Edits to a nanobody against a DUF2199 domain-containing protein

The target is a DUF2199 domain-containing protein from Pseudomonadota, possibly a single domain of it: MTELAICSSCGEQHSISDIELSFKRPDDFLLVPREEREQRTQANNDLCAIWGDDDASHRYFVRGLLPLSVEEWGESYSVGVWLEVSRPTFDRIRQLWSEPDQTQEPAFPATLANALPFHASTSGLAGNLHLTGPDTRPEFQLHPAAHTLFLEQEHGISAHRASEYSEYATG

The starting binder is this nanobody, numbered sequentially like the target: QVQLQESGGGLVQAGGSLRLSCKASGITFSDFVMTWYRQAPGKERELVALITTRGEPSTVDSVKGRFTISRDNVQNTVYLEMNNLKPEDTAVYYCNALGGGGGGNYWGQGTQVTVSS

Predicted complex (target, then binder):
């Protein structure tokens, strides 16, 4: 469903409904040389592990959503992101994968594993990852920080900013 | 009518201190995240510090350890205490009040801070 709103920043109509920005992998996955990925990583559309030299250096990631309310419509623009988590968290999420009552699980500490456009230094931002059911991806809520992405999540974004995220996704 | 009034700016020598204040009216102050931004000549406005509705302060790395943000919900005032000031801190400082979930987004008119070397 295509939604159009008058942009509060520029006065033009924007559509946000068809293209939400989504990252296929954690940024650090791309640092593993392509020829080494079969041996040093394991990934699908929702889970990622990057194997280090010992157990303490293994890294674990879960695909989630970063919802940003759109001020003009009261609906969310959700960025598909990757969250780095501890091994116990990774294992627990896998254990709960198909469980309908996973939403009763307390939130998990996590850090954002992607560099988002329009912001500096989003990789490593801390927050909580909330399981939302077996048919939806977990949702990430940033911890308070002096960071423009936290302010976007706290307040919401304009339809213009949502359009900028969509344009980045298609460019 | 919502109004944010900054005060406490001025000229100070490097290494000195200033305390900025921003008094709010026309909002339920305790429901707003309060933020300080600054804008140096020829640069974009940049975030400096914020304090949540729960009183949790945070500052950007470039001012960490030198600037402290606080709020007084009885006086509807947010403060920025700036210590060990550097010429690079010279800017117009703006107060911002940001309501959650598409609530209001209000700006003060700014106060000049000039740090001489």
């Amino acid at each position: 469903m295509t939604e159009l709103a008058i942009c509060s920043s520029c006065g033009e109509q924007h559509s946000i409904s068809d293209i939400e920005l989504s990252f296929k992998r954690p940024d650090d996955f791309l640092l593993v040389p392509r020829e080494e990925r079969e041996q040093r990583t394991q990934a699908n559309n929702d889970l990622c592990a990057i194997w280090g030299d010992d157990d303490a250096s293994h890294r674990y990631f879960v695909r989630g959503l970063l919802p940003l309310s759109v001020e003009e419509w009261g609906e969310s623009y959700s960025v598909g992101v990757w969250l780095e988590v501890s091994r116990p968290t990774f294992d627990r999420i896998r254990q709960l994968w198909s469980e309908p009552d996973q939403t009763q699980e307390p939130a998990f500490p996590a850090t954002l594993a992607n560099a988002l456009p329009f912001h500096a230094s989003t990789s490593g931002l801390a927050g909580n990852l909330h399981l939302t059911g077996p048919d939806t991806r977990p949702e990430f809520q940033l911890h308070p920080a002096a960071h423009t992405l936290f302010l976007e999540q706290e307040h919401g974004i304009s339809a213009h900013r949502a359009s900028e995220y969509s344009e980045y996704a298609t460019g | 009518q919502v109004q944010l009034q900054e005060s406490g700016g001025g000229l100070v020598q490097a290494g000195g201190s200033l305390r900025l204040s921003c008094k709010a009216s026309g909002i339920t102050f305790s429901d707003f995240v309060m933020t300080w931004y600054r804008q140096a000549p020829g640069k974009e406005r940049e975030l400096v510090a914020l304090i949540t509705t729960r009183g949790e302060p945070s500052t950007v790395d470039s001012v960490k350890g030198r600037f402290t943000i606080s709020r007084d919900n009885v006086q509807n005032t947010v403060y920025l205490e700036m210590n060990n000031l550097k010429p690079e801190d010279t800017a117009v400082y703006y107060c911002n009040a940001l309501g959650g979930g598409g609530g209001g987004n209000y700006w003060g008119q700014g106060t000049q801070v000039t740090v001489s070397s």

All structures and binding outcomes here come from prediction, not from measurement.

The first design carries T35I, under which interaction with the target is predicted to be favoured. In the binder's CDR1, T35 only grazes the target's helical L151, whereas I35 packs against it. Isoleucine is longer and has no hydroxyl, so it probably makes a better nonpolar partner for the leucine. This design becomes the current lead.

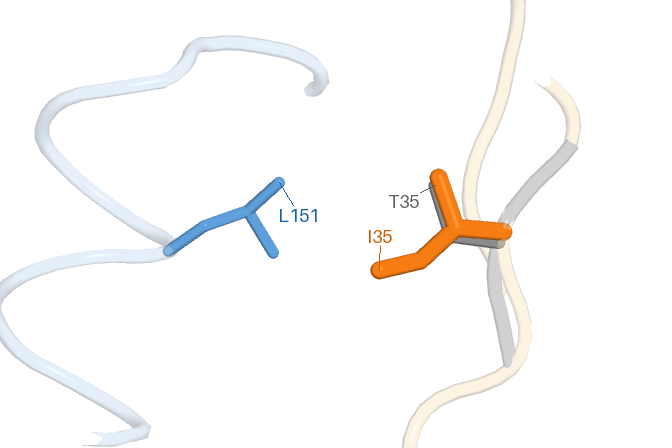
T35I beside target L151, with the old side chain gray, the new one orange and the target blue. In every panel, a dashed line is a polar contact in that particular model; the discussion ignores those that don't recur across predictions.

V33P+L98I makes predicted binding much weaker. In the current lead, V33 of CDR1 rests against target E154, and L98 of CDR3 against target L151 and H155. The variant has no reliable placement on the target. Proline restricts the backbone and isoleucine branches closer to it than leucine does, so either edit could disturb the fit. Both are dropped.

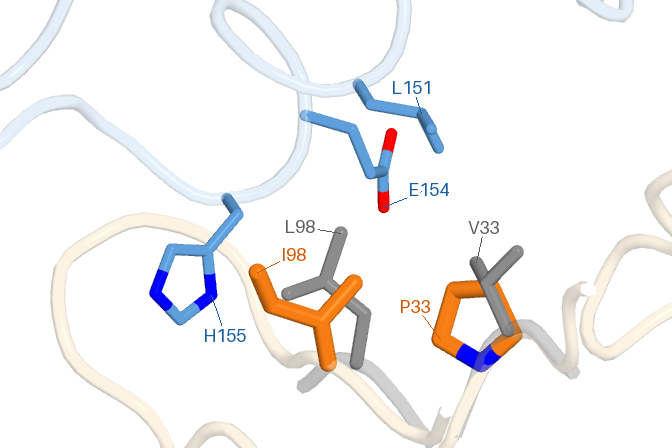
V33P+L98I overlaid on the current lead's pose, with target L151, E154 and H155.

From what the model says, E56R likely diminishes binding sharply. The binder's E56, in CDR2, only brushes target P144, yet with arginine there the model finds no convincing complex. The edit reverses a charge, but so faint a contact does not explain the loss. Glutamate stays.

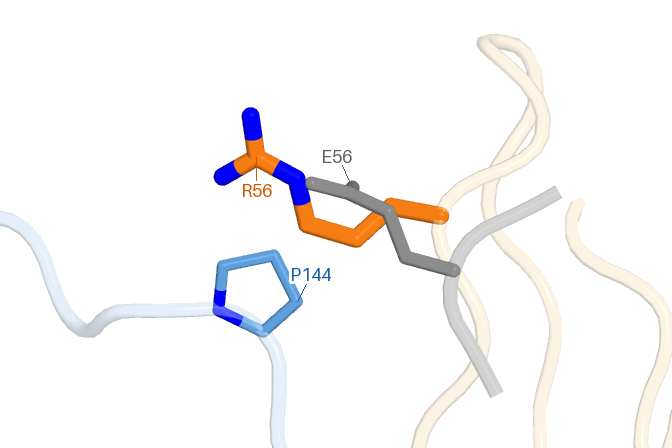
E56R near target P144.

If the binder is given L50E, it will likely bind the target far worse. L50 of CDR2 lies against the target's A145, A146, F150 and L151, a nonpolar patch spanning loop and helix. With glutamate, no dependable pose emerges. A carboxylate here would probably have to shed water with no charged partner to compensate, and the current lead keeps its leucine.

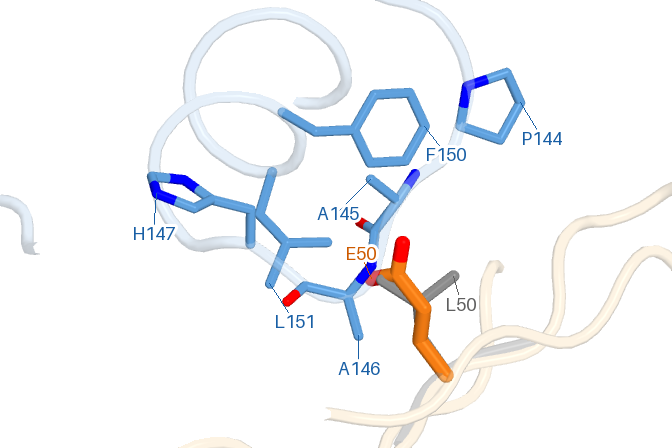
L50E overlaid on the current lead's pose, with target A145, A146, F150 and L151.

Under G102S+N105G, interaction is predicted to be strongly disfavoured. Both edits fall in CDR3, where G102 makes a backbone-to-backbone hydrogen bond with target H155 and N105 lightly touches the same residue. The variant cannot be placed with confidence. Serine may resist a backbone shape open to glycine, or the new glycine may loosen the loop. Neither edit is kept.

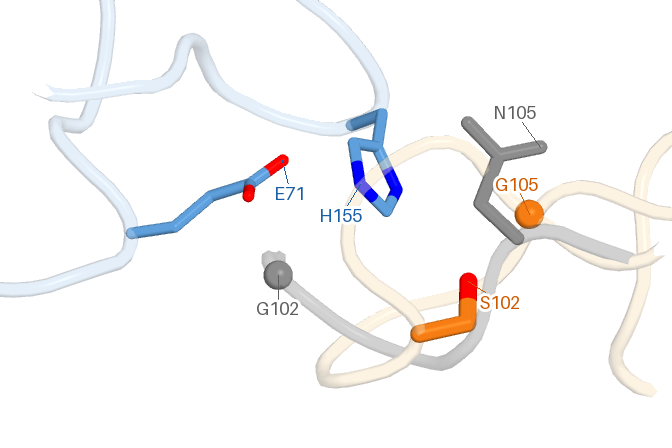
G102S+N105G overlaid on the current lead's pose, with target E71 and H155.

L50I+L98Y makes computed binding far weaker, and leaves the pose uncertain. Both binder leucines normally touch target L151, one from CDR2 and one from CDR3. Isoleucine keeps the nonpolar character but changes the shape, while tyrosine adds a bulky ring beside target H155. Shape may therefore matter around L151, though the loss cannot be assigned to one edit. The current lead stands.

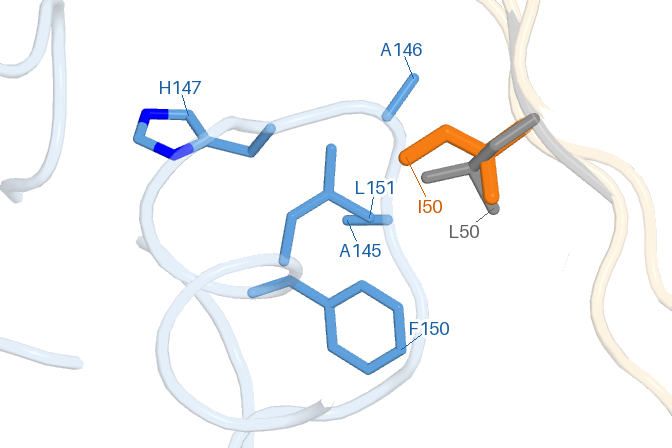
L50I overlaid on the current lead's pose, with target A145, A146, F150 and L151.

According to the model, L98F+G99R likely diminishes binding greatly. In the current lead, L98 packs against target L151 and H155, and the backbone of G99 hydrogen-bonds to H155. No trustworthy arrangement is found for the variant. The phenyl ring may crowd the space that leucine fills, but the arginine arrives with it and their effects are not separated. The pair is discarded.

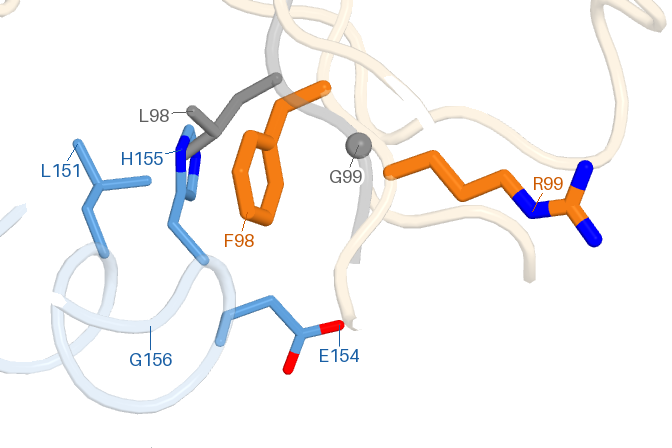
L98F+G99R with target L151, E154, H155 and G156.

Given L50F+N105G, the binder will likely bind the target much worse. The edits put a ring where L50 meets the target's nonpolar patch and remove the N105 side chain near target H155, and no well-defined complex results. Phenylalanine may be too large for the site, although N105G also appeared in an earlier losing design and could contribute. Neither is retained.

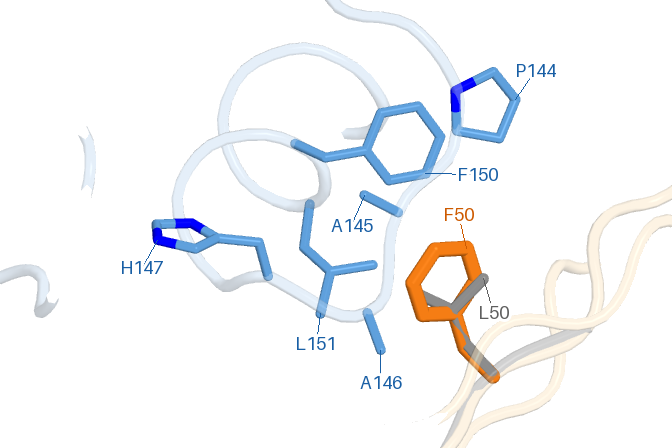
L50F overlaid on the current lead's pose, with target A145, A146, F150 and L151.

Under S58V+G104Q, the modelled interaction is heavily disfavoured. In CDR2, S58 touches target A145 and A146 and hydrogen-bonds to the A146 backbone. Valine extends the packing to target P144 but cannot make that bond, and the binder's L50 loses touch with A145. In CDR3, G104 skims target H155, whereas Q104 has no lasting contact. The binder's G101 gains a backbone hydrogen bond with H155, which evidently does not compensate. The lost bond to A146 is a plausible cost, and the current lead is unchanged.

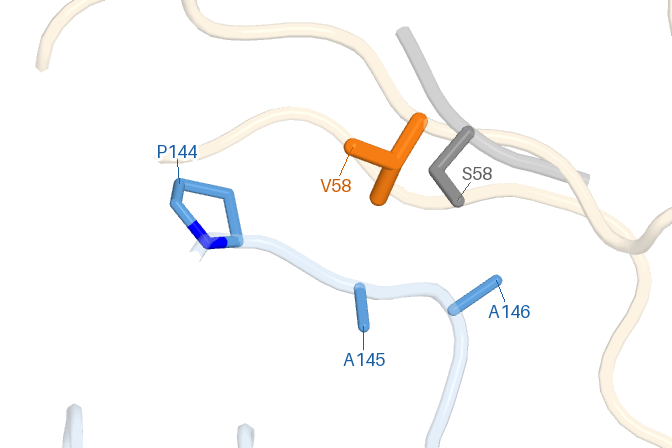
S58V beside target P144, A145 and A146.

I35T+L98R makes predicted binding much weaker, with no credible pose. Reverting to threonine gives up the packing of I35 on target L151, while arginine brings a charge to where L98 meets L151 and H155. Both edits plausibly erode the nonpolar cover over L151, so I35 and L98 remain.

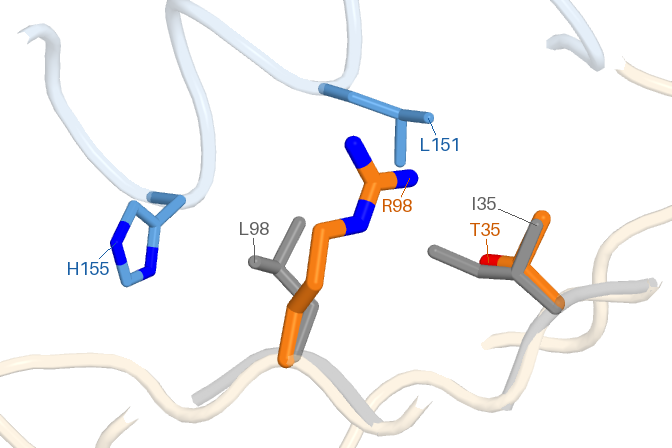
I35T+L98R overlaid on the current lead's pose, with target L151 and H155.

From what the model says, V33L+G99R likely enhances binding. The binder's V33 reaches only target E154, but the longer L33 packs against F150 as well. R99 keeps the backbone hydrogen bond to target H155 and shows no new contact. The added nonpolar contact with F150 is the visible candidate for the gain, though neither edit is tested alone. Arginine is evidently tolerated at 99 here, which casts more suspicion on L98F in the earlier pairing. Both edits join T35I in the current lead.

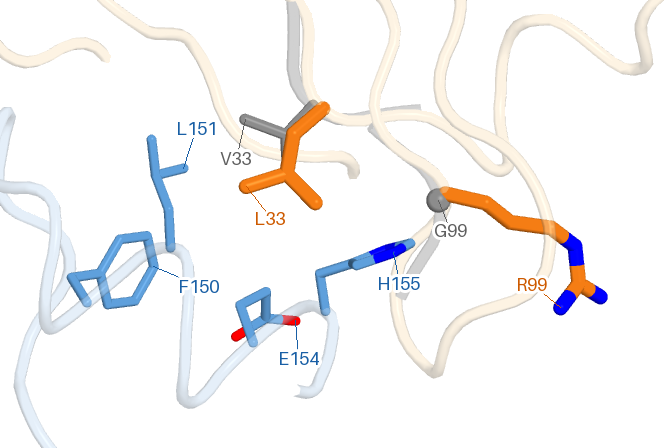
V33L+G99R with target F150, L151, E154 and H155.

If the binder is given S58D+G100R, it will likely bind the target better. D58 preserves the serine's packing on target A145 and A146 and a hydrogen bond to the A146 backbone. In CDR3, G100 hardly reaches target E154, whereas R100 forms a salt bridge with it. The binder's framework residue L47 gives up its contact with target L151. The new charge pair probably helps, though aspartate may share the credit. Both edits are carried into the current lead.

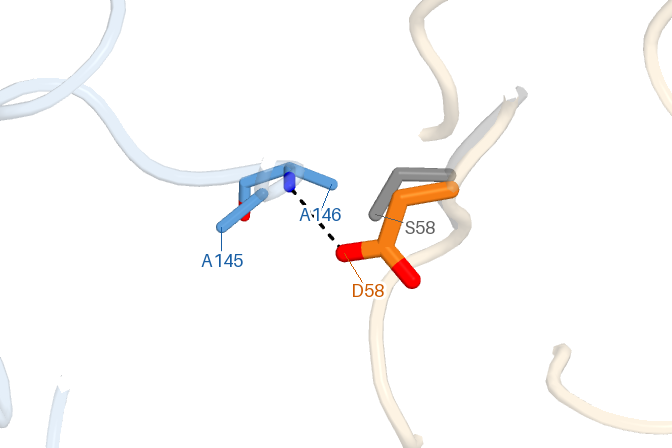
S58D beside target A145 and A146.

Under G103R+G104N, interaction is expected to be strongly disfavoured. These CDR3 glycines lie at the fringe, G103 grazing target E71 and H155, and G104 grazing H155. Neither replacement holds a stable contact, despite the acidic E71 nearby. The binder's L47 regains target L151 and its N105 settles against H155, but L33 loses E154, T52 loses F150 and E56 loses the packing it now has on P144. Such scattered changes suggest that altering the loop shifts the whole binder. The glycines stay.

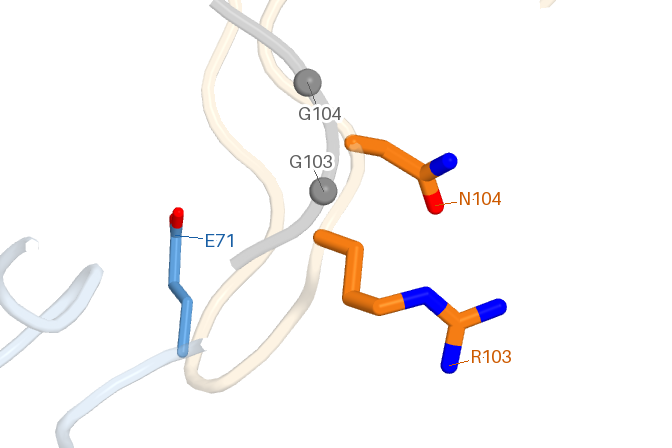
G103R+G104N near target E71.

L50Y+D58N makes modelled binding far weaker, and the complex becomes uncertain. Tyrosine brings a large ring with a hydroxyl to the nonpolar patch under the binder's L50. Asparagine removes the charge of D58 beside target A145 and A146, though it can still form hydrogen bonds. Since every other replacement of L50 also accompanies a large loss, tyrosine is the likelier cause. The current lead is retained.

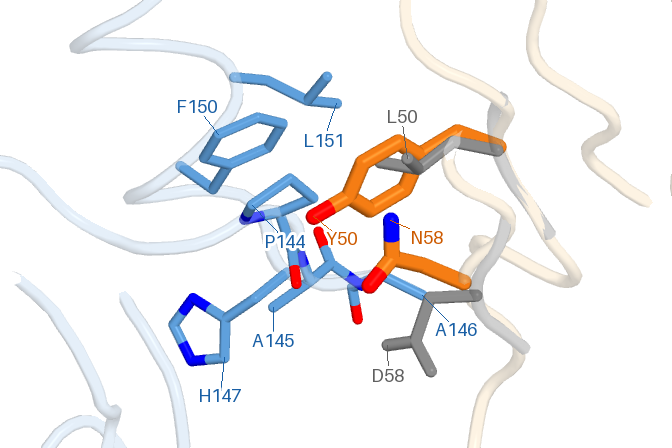
L50Y+D58N overlaid on the current lead's pose, with target A145, A146, F150 and L151.

By the model's account, R100K+G101P likely diminishes binding severely. Lysine maintains the salt bridge with target E154. Proline, which has no backbone NH, touches target S69 and H155 but lacks the backbone hydrogen bond that G101 makes with E154. The binder's L47 recovers target L151, while L33, T52 and E56 lose their packing on E154, F150 and P144, respectively. With the charge pair intact, the stiffened loop and missing bond are the more probable causes. Both edits are set aside.

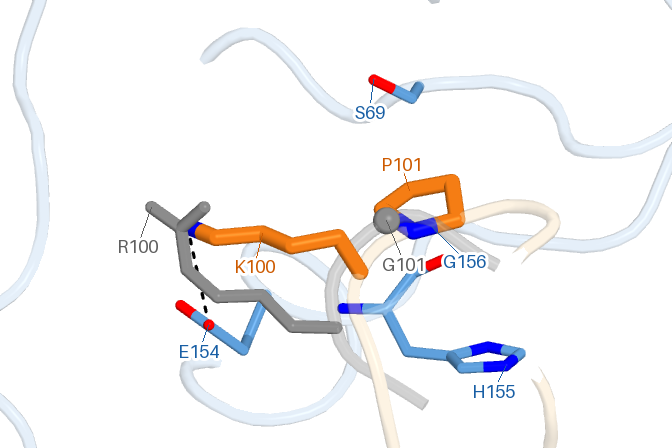
R100K+G101P with target S69, E154, H155 and G156.

Given D58I+R99Y, the binder will likely bind the target much worse. Like valine before it, I58 packs on target P144, A145 and A146 but forfeits the hydrogen bond to A146. Y99 retains the backbone bond to target H155. The binder's L47 regains L151 and R100 adds packing on E154, yet L50 loses A145 and T52 loses F150. The resemblance to the S58V design suggests that a branched nonpolar residue suits position 58 poorly, although tyrosine may also contribute. Neither edit is adopted.

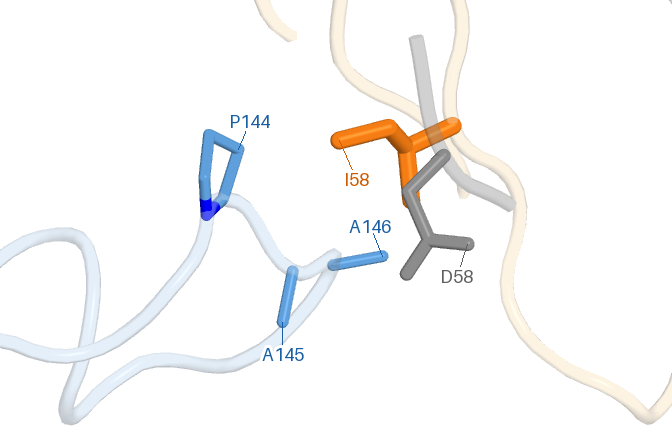
D58I beside target P144, A145 and A146.

The best design overall carries V33L+T35I+S58D+G99R+G100R. It has a confidently modelled interface and is predicted to bind far better than the starting nanobody.

Its sequence is: QVQLQESGGGLVQAGGSLRLSCKASGITFSDFLMIWYRQAPGKERELVALITTRGEPDTVDSVKGRFTISRDNVQNTVYLEMNNLKPEDTAVYYCNALRRGGGGNYWGQGTQVTVSS

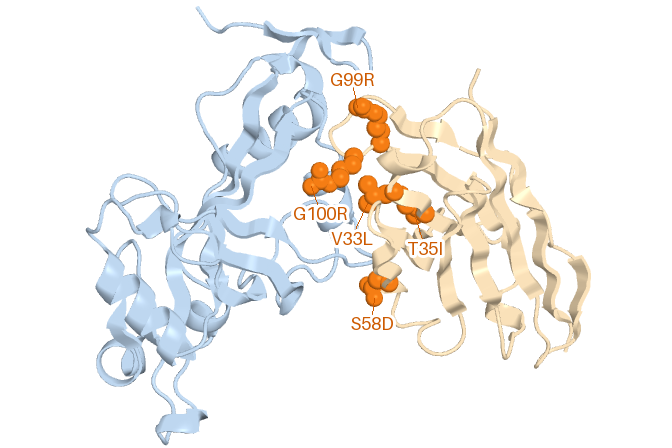
The whole final complex, with the target pale blue, the binder pale orange and side chains that differ from the start as orange spheres.

The predictions favour a binder that covers the target's F150 and L151 with aliphatic side chains: leucine at binder positions 33, 50 and 98, and isoleucine at 35. Along the target's loop from P144 to H147, they favour keeping L47, T52 and E56, with a small polar residue such as serine or aspartate at 58 to hydrogen-bond to the A146 backbone. At the target's E154 and H155, they favour arginine at 100 for a salt bridge, and a glycine-rich CDR3 that makes backbone hydrogen bonds through R99, G101 and G102.

The predictions argue most directly against glutamate at 50 and arginine at 56, each tried alone. On the weaker evidence of paired edits, they also discourage other replacements of L50 or L98, proline at 33, branched nonpolar residues at 58, and replacing the glycines from 101 to 104.